# Editing a helical minibinder against the chemotaxis protein CheW

Target, purine-binding chemotaxis protein CheW from Bacteroidota (possibly a single domain of it): MSHTYLSFSIHGELFAIKVTNVLEVLQKQPITQVPNAPNYIRGIINFRGEVVPVFETRVRFHFPPRPEEDSYVIIVLDLSDNDTLLRMGAIVDRVKDVINIEEADIKPVPPMSKEFNTDFLQGIYKQGDDFIMLLNIEKVFSSAEMHTLAETANQNSAIVAEG

Starting minibinder, 78 residues: NEERRRERREERELLRIMARRADRRLRRLERRGGKKVRRARRRLNRIRRRLDRADDDDDEDYNYDDDMVDLLDIIFGL

Here is the predicted structure of the unmutated complex.
């Protein structure tokens, strides 16, 4: 079985997510900061008339900060399930490629109980002399973190509606 | 059991690629120094020696899970 992935880089490391979770890829643009948000939330943007929280993958995955002069890309993701509508933007360094990956070519990642939690990794795909970490994007955030992201959008949607 | 041996060779090849990536990350960090970086270098050297021995030996002494965990920790945990 094969699936299509969008690959991207963060601090020189390659990651990928299934394209079925990707709504749009946006170039660097202004992000409205939100007070008292967790440090991984860069702020909010207006996406197709909706307030969407945007998170910084370098902070979320414990990489050094991106230099301010460097460009970045916002990948707009759909993380909705049966009962919850959730969209968010992920700031990454660069979008790389759209690739087809056979499930059989994905190497497993064992469970880890250390500082680096691997529950969000679907697995690792070898590509030539490099490798790509395949993210299960639905598992990147805990239930509490998902609630915080949803509350950030809701609170600012009410503010925008008044304006 | 040739299929099992092929699978183990593919696992080792991936781990060697990841070890090269971990080595590149450590080289950048070593310019700044630090106790955690030196400890990570020793850990990486042990993994690379085990991977070299697996090419010459029976695959049964090799643990994919342990080495994968260690390499991910070096790449992302420092």
């Amino acid at each position: 079985m094969s699936h299509t992935y969008l690959s991207f880089s963060i601090h020189g490391e390659l990651f990928a997510i299934k394209v079925t979770n990707v709504l749009e890829v946006l170039q660097k643009q202004p992000i409205t900061q939100v007070p008292n948000a967790p440090n991984y939330i860069r702020g909010i943007i207006n996406f197709r008339g909706e307030v969407v929280p945007v998170f910084e993958t370098r902070v979320r995955f414990h990489f050094p900060p991106r230099p301010e002069e460097d460009s970045y890309v916002i990948i707009v993701l759909d993380l909705s399930d049966n009962d919850t509508l959730l969209r968010m933007g992920a700031i990454v360094d660069r979008v790389k490629d759209v690739i087809n990956i056979e499930e059989a070519d994905i190497k497993p990642v064992p469970p880890m109980s250390k500082e680096f939690n691997t529950d969000f990794l679907q697995g690792i795909y070898k590509q030539g002399d490099d490798f790509i970490m395949l993210l299960n994007i639905e598992k990147v955030f805990s239930s509490a973190e998902m609630h915080t992201l949803a509350e950030t959008a809701n609170q600012n949607s009410a503010i925008v509606a008044e304006g | 059991n040739e299929e099992r041996r092929r699978e183990r060779r593919e696992e080792r090849e991936l781990l060697r690629i990841m070890a090269r990536r971990a080595d590149r990350r450590l080289r950048r960090l070593e310019r700044r120094g630090g106790k955690k970086v030196r400890r990570a270098r020793r850990r990486l050297n042990r993994i690379r020696r085990r991977l070299d021995r697996a090419d010459d030996d029976d695959d049964e002494d090799y643990n994919y899970d342990d080495d994968m965990v260690d390499l991910l920790d070096i790449i992302f945990g420092l």

The structures and outcomes described here were computed with a predictive model rather than measured, and real binding may differ.

The site on CheW combined strands and loops. Its nonpolar surface included Phe15, Pro110, Met112, Phe116, Ile124, Phe131 and Met133, and its charged residues included Glu13, Lys107, Lys126, Asp129 and Asp130.

The starting binder met this surface with two helices. Helix 1 supplied the nonpolar Leu14, Ile17 and Met18, along with salt bridges from Glu10, Glu13 and Arg21. Helix 3 laid Tyr64, Asp65, Met68 and Val69 along the target's proline-rich loop, while binder Leu72 and Phe76 reached the region around target Phe116. Both chains had a Glu13, so the two need to be kept distinct.

## Trial 1: L14A and R21E

Together, the helix 1 edits L14A and R21E were predicted to weaken binding greatly. Binder Leu14 had rested against target Lys107 and Ile124, while binder Arg21 had touched target Phe131 and formed salt bridges with target Glu13 and Asp130.

Alanine removed most of a nonpolar side chain, and glutamate reversed a charge. The variant could not be placed reliably on CheW, so its contacts were unknown, and neither edit could be blamed alone. The starting design remained the running best.

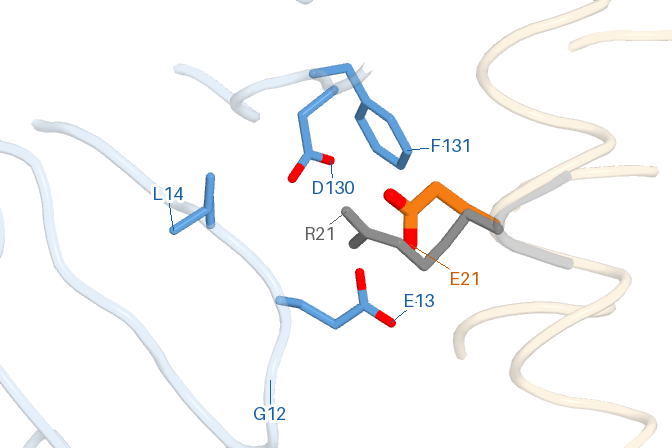
R21E, with the variant laid onto the earlier pose, showing the old side chain in gray, the new one in orange, and target Gly12, Glu13, Leu14, Asp130 and Phe131 in blue. Throughout, dashed lines are the polar contacts of just the one model drawn; only those that persist from model to model count as bonds in the text.

## Trial 2: F76L

With F76L in helix 3, the design was predicted to bind better. The phenylalanine had contacted target Glu13, Phe15, Phe63, Phe116 and Met133. Leucine kept Phe15, Phe116 and Met133, gave up the others and reached target Phe120.

Nearby, binder Asp73 came against target Phe116 and binder Ile75 against target Glu13, although binder Met18 and Tyr64 each lost an interaction. A smaller side chain that was still nonpolar may have let the helix settle more comfortably on this aromatic patch. F76L was carried forward.

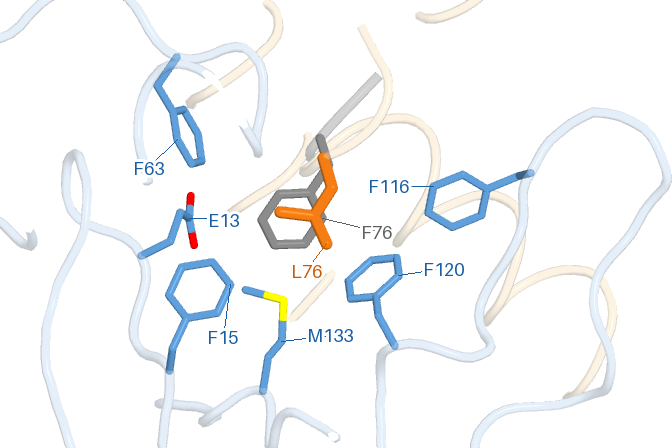
F76L among target Glu13, Phe15, Phe63, Phe116, Phe120 and Met133.

## Trial 3: L72N

Predicted affinity fell steeply with L72N. In the running best, this helix 3 leucine lay against target Val109, Phe116 and Leu121, whereas the variant had no dependable pose. Asparagine is similar in size to leucine, but its amide needs hydrogen-bond partners that those side chains cannot offer. The cost of burying a polar group was the likely cause, and Leu72 stayed.

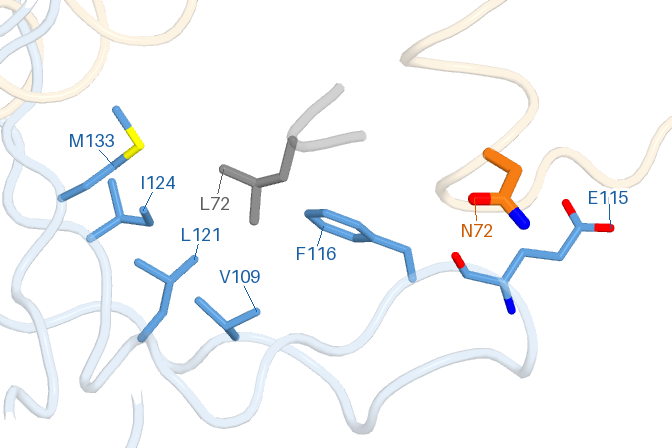
L72N, laid onto the earlier pose, with target Val109, Phe116, Leu121, Ile124 and Met133.

## Trial 4: E13F

E13F, in the binder's helix 1, was predicted to be strongly deleterious. Both the glutamate and the phenylalanine leaned on target Lys126, so packing alone did not explain the drop. The glutamate had formed a salt bridge with that lysine in the starting design, which suggested that a negative charge here remained useful. The edit was dropped.

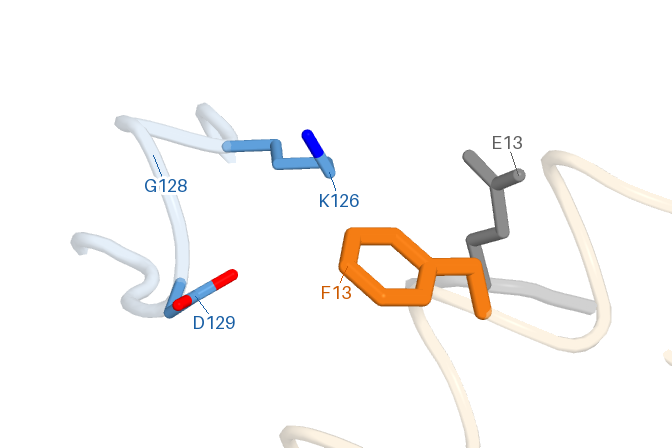
E13F beside target Lys126, Gly128 and Asp129.

## Trial 5: R24H and L78Y

The pair R24H and L78Y was predicted to be neutral. Binder Arg24 in helix 1 had only grazed target Gly12, and the binder's terminal Leu78 had only brushed target His62. Neither replacement held a lasting contact, so little was lost or gained. The running best was unchanged.

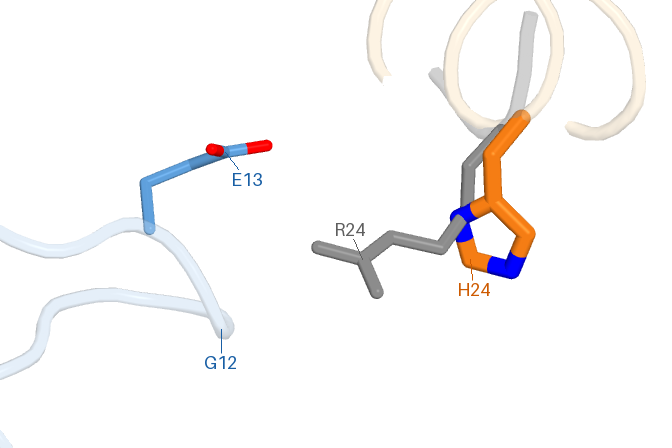
R24H with target Gly12 and Glu13.

## Trial 6: I17V and D73P

Combining I17V in helix 1 with D73P in helix 3 was predicted to strengthen binding. Valine, one carbon smaller than isoleucine, stayed against target Asp129, Asp130 and Phe131 but no longer reached Lys126. Proline touched target Phe116, as the aspartate had.

Elsewhere, binder Met18 regained target Ile124, and binder Arg25 formed hydrogen bonds with target His11, including its backbone. Binder Leu72 lost target Val109, and binder Leu76 lost target Phe120. An uncharged proline ring may have suited Phe116 better than a carboxylate did, or valine may have let helix 1 shift favorably. The trial could not separate these possibilities, and both edits were carried forward.

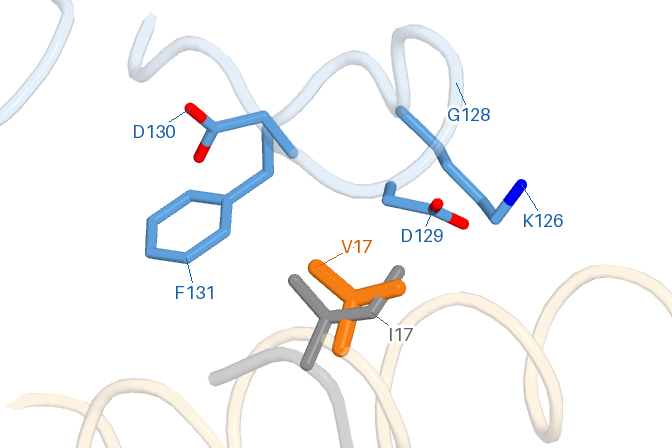
I17V with target Lys126, Gly128, Asp129, Asp130 and Phe131.

## Trial 7: E11D and L14M

E11D and L14M, both in helix 1, were predicted to destabilize the complex severely. Binder Glu11 had scarcely reached target Lys107, whereas Asp11 formed a salt bridge with it. Methionine kept the leucine's target partners, Lys107, Ile124 and Lys126.

However, binder Glu10 lost its own bridge to Lys107, binder Glu13 left Lys126, and binder Arg25 lost a hydrogen bond to target His11. The aspartate may have drawn the lysine away from Glu10, or the flexible methionine may have fitted less well than branched leucine. Neither edit was kept.

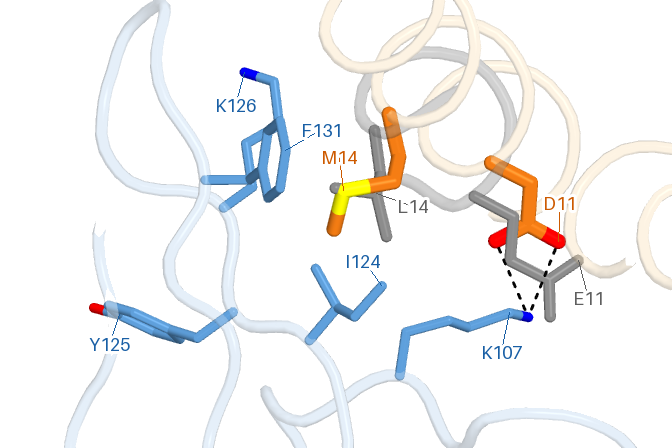
L14M and E11D with target Lys107, Ile124, Tyr125, Lys126 and Phe131.

## Trial 8: R28K and D57N

Predicted affinity hardly moved with R28K and D57N. Neither position, the first in helix 1 and the second in a binder loop, engaged the target consistently before or after. Target Met112 exchanged binder Leu72 for Pro73, and binder Val17 lost target Phe131, with no evident net effect. The edits were left behind.

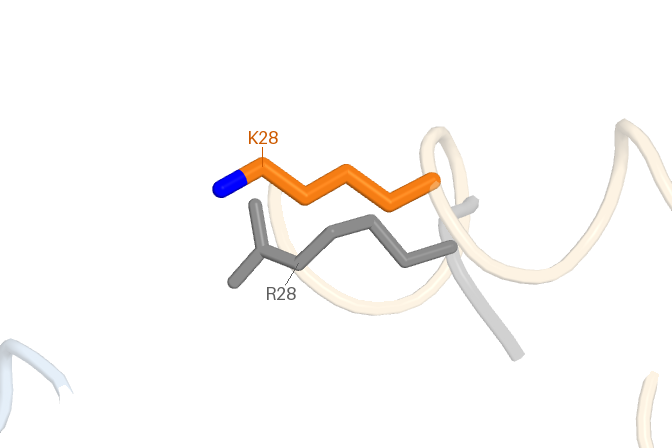
R28K, with no target residue near enough to draw.

## Trial 9: K35A and G77R

A variant carrying K35A and G77R was predicted to bind about as well as the running best. Position 35 in helix 2 stayed off the interface. In the binder's final loop, where glycine had made no lasting contact, Arg77 hydrogen-bonded to the backbone of target Glu115 and lay against Phe116.

Meanwhile, binder Arg25 lost its hydrogen bonds to target His11 and its packing with target Glu13. The gains and losses may have cancelled, and the pair was not adopted.

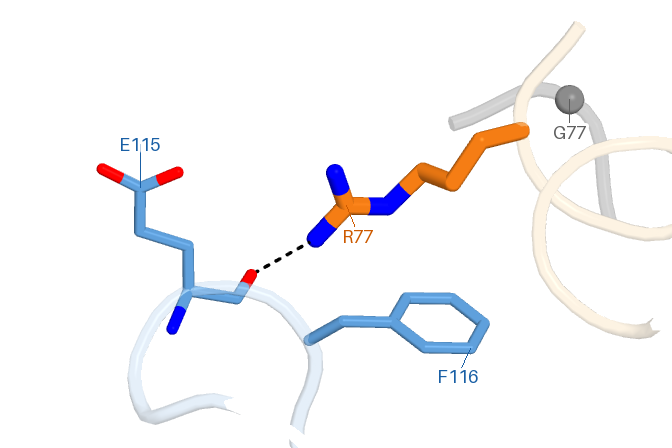
G77R beside target Glu115 and Phe116.

## Trial 10: D55V

D55V was predicted to leave binding essentially unchanged. Neither aspartate nor valine at this binder loop position held on to CheW, which probably explained why removing a charge mattered so little. Binder Pro73 picked up target Met112, again without apparent benefit, and the running best stood.

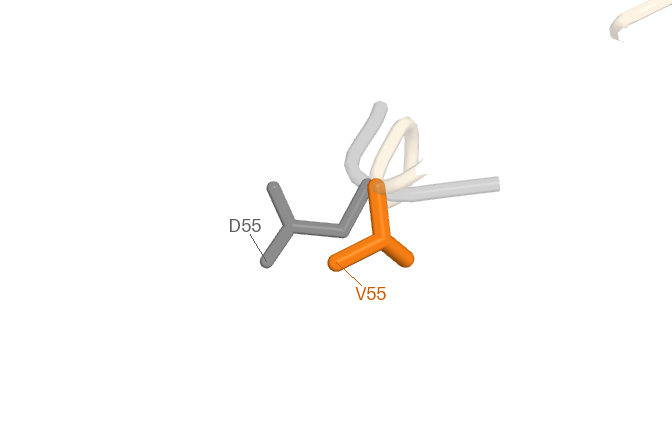
D55V, with no target residue close enough to be shown.

## Trial 11: D65E

The helix 3 edit D65E was predicted to be neutral. Both acids rested on target Pro110, so the site seemed to tolerate a longer side chain of the same charge. Binder Pro73 gained target Met112, while binder Val17 lost target Phe131 and binder Arg25 lost its hydrogen bonds to target His11. Those bonds therefore appeared dispensable. Asp65 was retained.

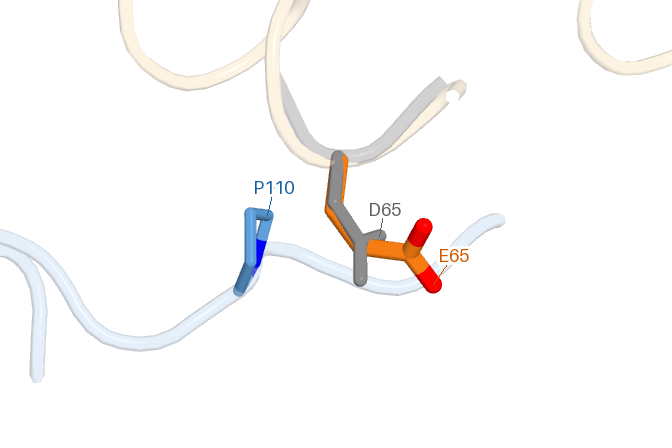
D65E next to target Pro110.

## Trial 12: V17P

With V17P, the design was predicted to bind far worse. Valine had contacted target Asp129, Asp130 and Phe131, and proline kept only Phe131. Binder Arg21 gained a hydrogen bond to that residue's backbone, and binder Arg25 shifted from target His11 toward His62 and Phe63.

Proline lacks the backbone amide hydrogen that a helix normally uses, so it may have distorted helix 1 as well as reducing packing. Its acceptance at binder position 73 did not transfer to this setting, and Val17 stayed.

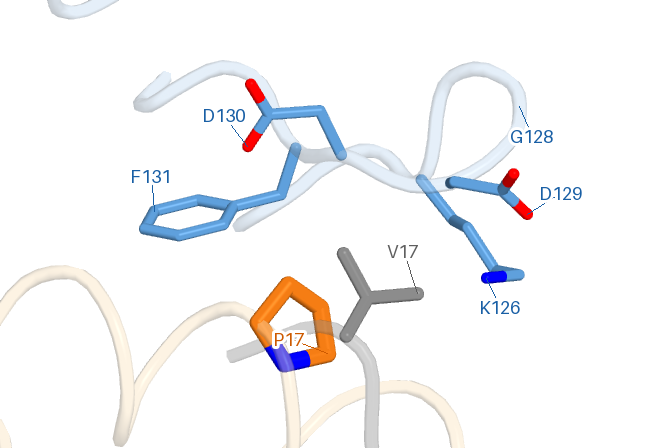
V17P with target Lys126, Gly128, Asp129, Asp130 and Phe131.

## Trial 13: N1S

N1S made no appreciable difference to predicted affinity. The binder's first residue had no regular partner on the target as either asparagine or serine. Packing shifted around binder Val17, Leu72 and Pro73, with no clear link to the edit, which was not kept.

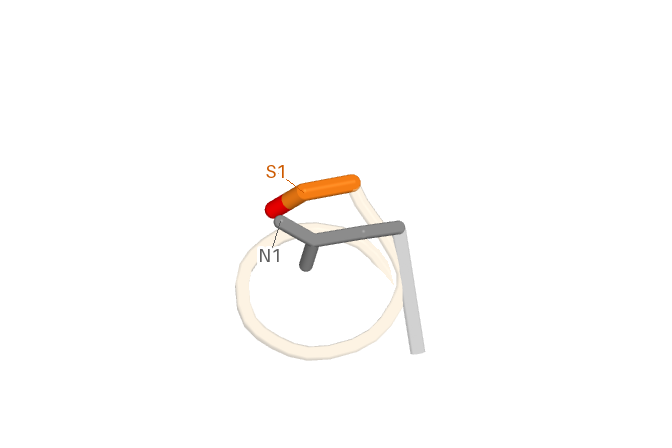
N1S, with no target residue within drawing range.

## Trial 14: V17S and L78E

Made together, V17S and L78E were predicted to weaken binding. Serine replaced the valine's packing against target Asp129, Asp130 and Phe131 with a hydrogen bond to the Asp129 backbone. At the binder's end, where leucine had been unengaged, Glu78 hydrogen-bonded to target His62 and touched Phe116.

Binder Arg25 also lost some of its hold on target His11 and Glu13. The new polar contacts plausibly failed to repay the lost nonpolar packing at position 17, although L78E could have contributed. Both edits were discarded.

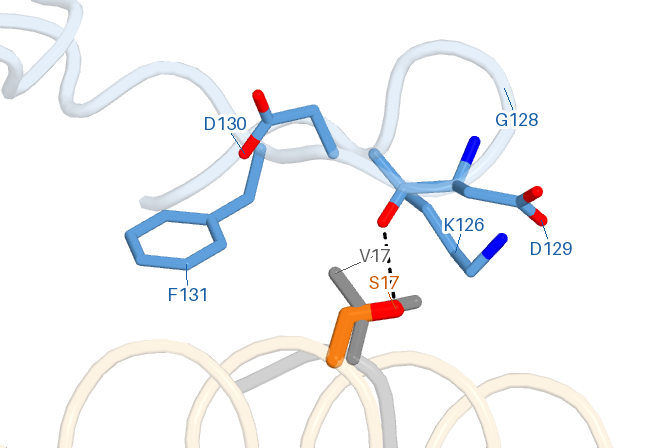
V17S with target Lys126, Gly128, Asp129, Asp130 and Phe131.

## Trial 15: E13R and L78Y

Predicted affinity fell with E13R and L78Y. Binder Arg13 lay against target Lys126 as the glutamate had, but it put a positive charge beside another. Binder Tyr78, unlike the leucine, rested on target His62 and Phe116.

Because L78Y had been part of a neutral pair in trial 5, E13R was the likelier cause. That inference agreed with trial 4, which also removed the acid near Lys126. The running best was kept.

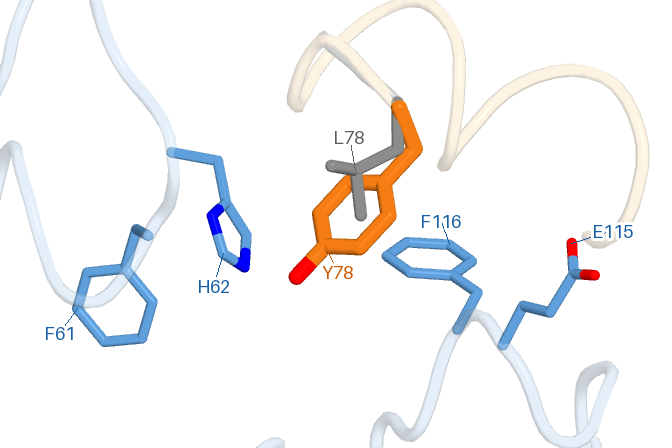
L78Y with target Phe61, His62, Glu115 and Phe116.

## Trial 16: E7A and R21D

The helix 1 edits E7A and R21D were predicted to be neutral overall. Alanine gave up only a glancing contact between binder Glu7 and target Lys107. Binder Arg21 had formed a salt bridge with target Glu13 and a hydrogen bond to the backbone of target Gly12. Aspartate lost both and sat near the like charge of target Glu13, while still touching Phe131.

The contacts did not explain this tolerance. It did suggest that L14A had been the more harmful edit in trial 1, although both the acid and the surrounding design differed. Neither edit was carried forward.

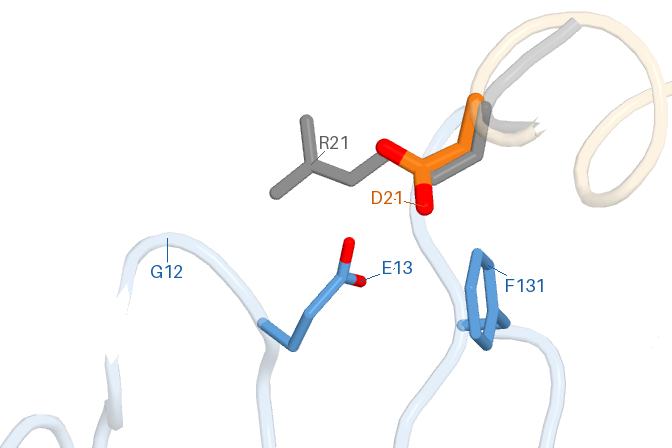
R21D with target Gly12, Glu13 and Phe131.

## The final design

The overall best came from trial 6 and carried I17V, D73P and F76L. It was predicted to bind far better than the starting design, and its interface was modelled with confidence.

Final sequence: NEERRRERREERELLRVMARRADRRLRRLERRGGKKVRRARRRLNRIRRRLDRADDDDDEDYNYDDDMVDLLPIILGL

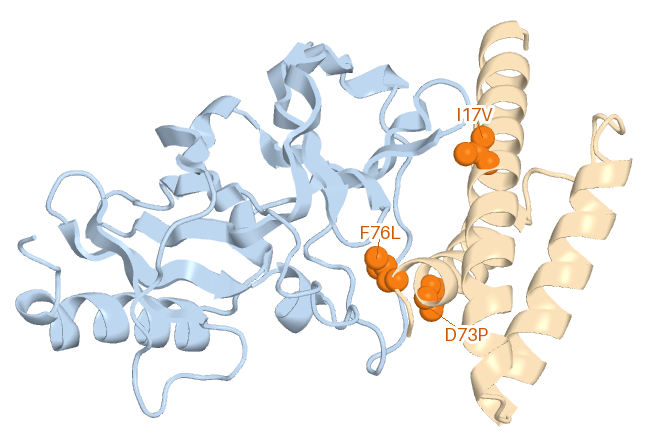
The whole final complex, with the target in pale blue, the binder in pale orange, and the side chains changed by I17V, D73P and F76L as orange spheres.

## What CheW wants from a binder

On binder helix 3, the predictions favored nonpolar side chains facing target Met112, Phe116 and Met133. Leucine was strongly preferred to asparagine at position 72, and it was also preferred to phenylalanine at 76. Binder Pro73 suited this patch too, though its benefit was seen only together with Val17. Binder Tyr64, Met68, Val69 and Ile75 completed this face but were never varied.

On binder helix 1, they favored an acid at position 13 near target Lys126, a branched nonpolar residue at 17 against target Asp129 to Phe131, and probably leucine at 14 against target Ile124. Binder Glu10, Met18 and Arg25 made contacts that were not directly tested, while Arg21 appeared replaceable in the final design.

The predictions argued against a polar residue at binder position 72, proline and probably serine at 17, removal of the acid at 13, and disturbance around Leu14. Edits away from the interface, and added contacts from the binder's tail, brought no predicted gain in the combinations tried.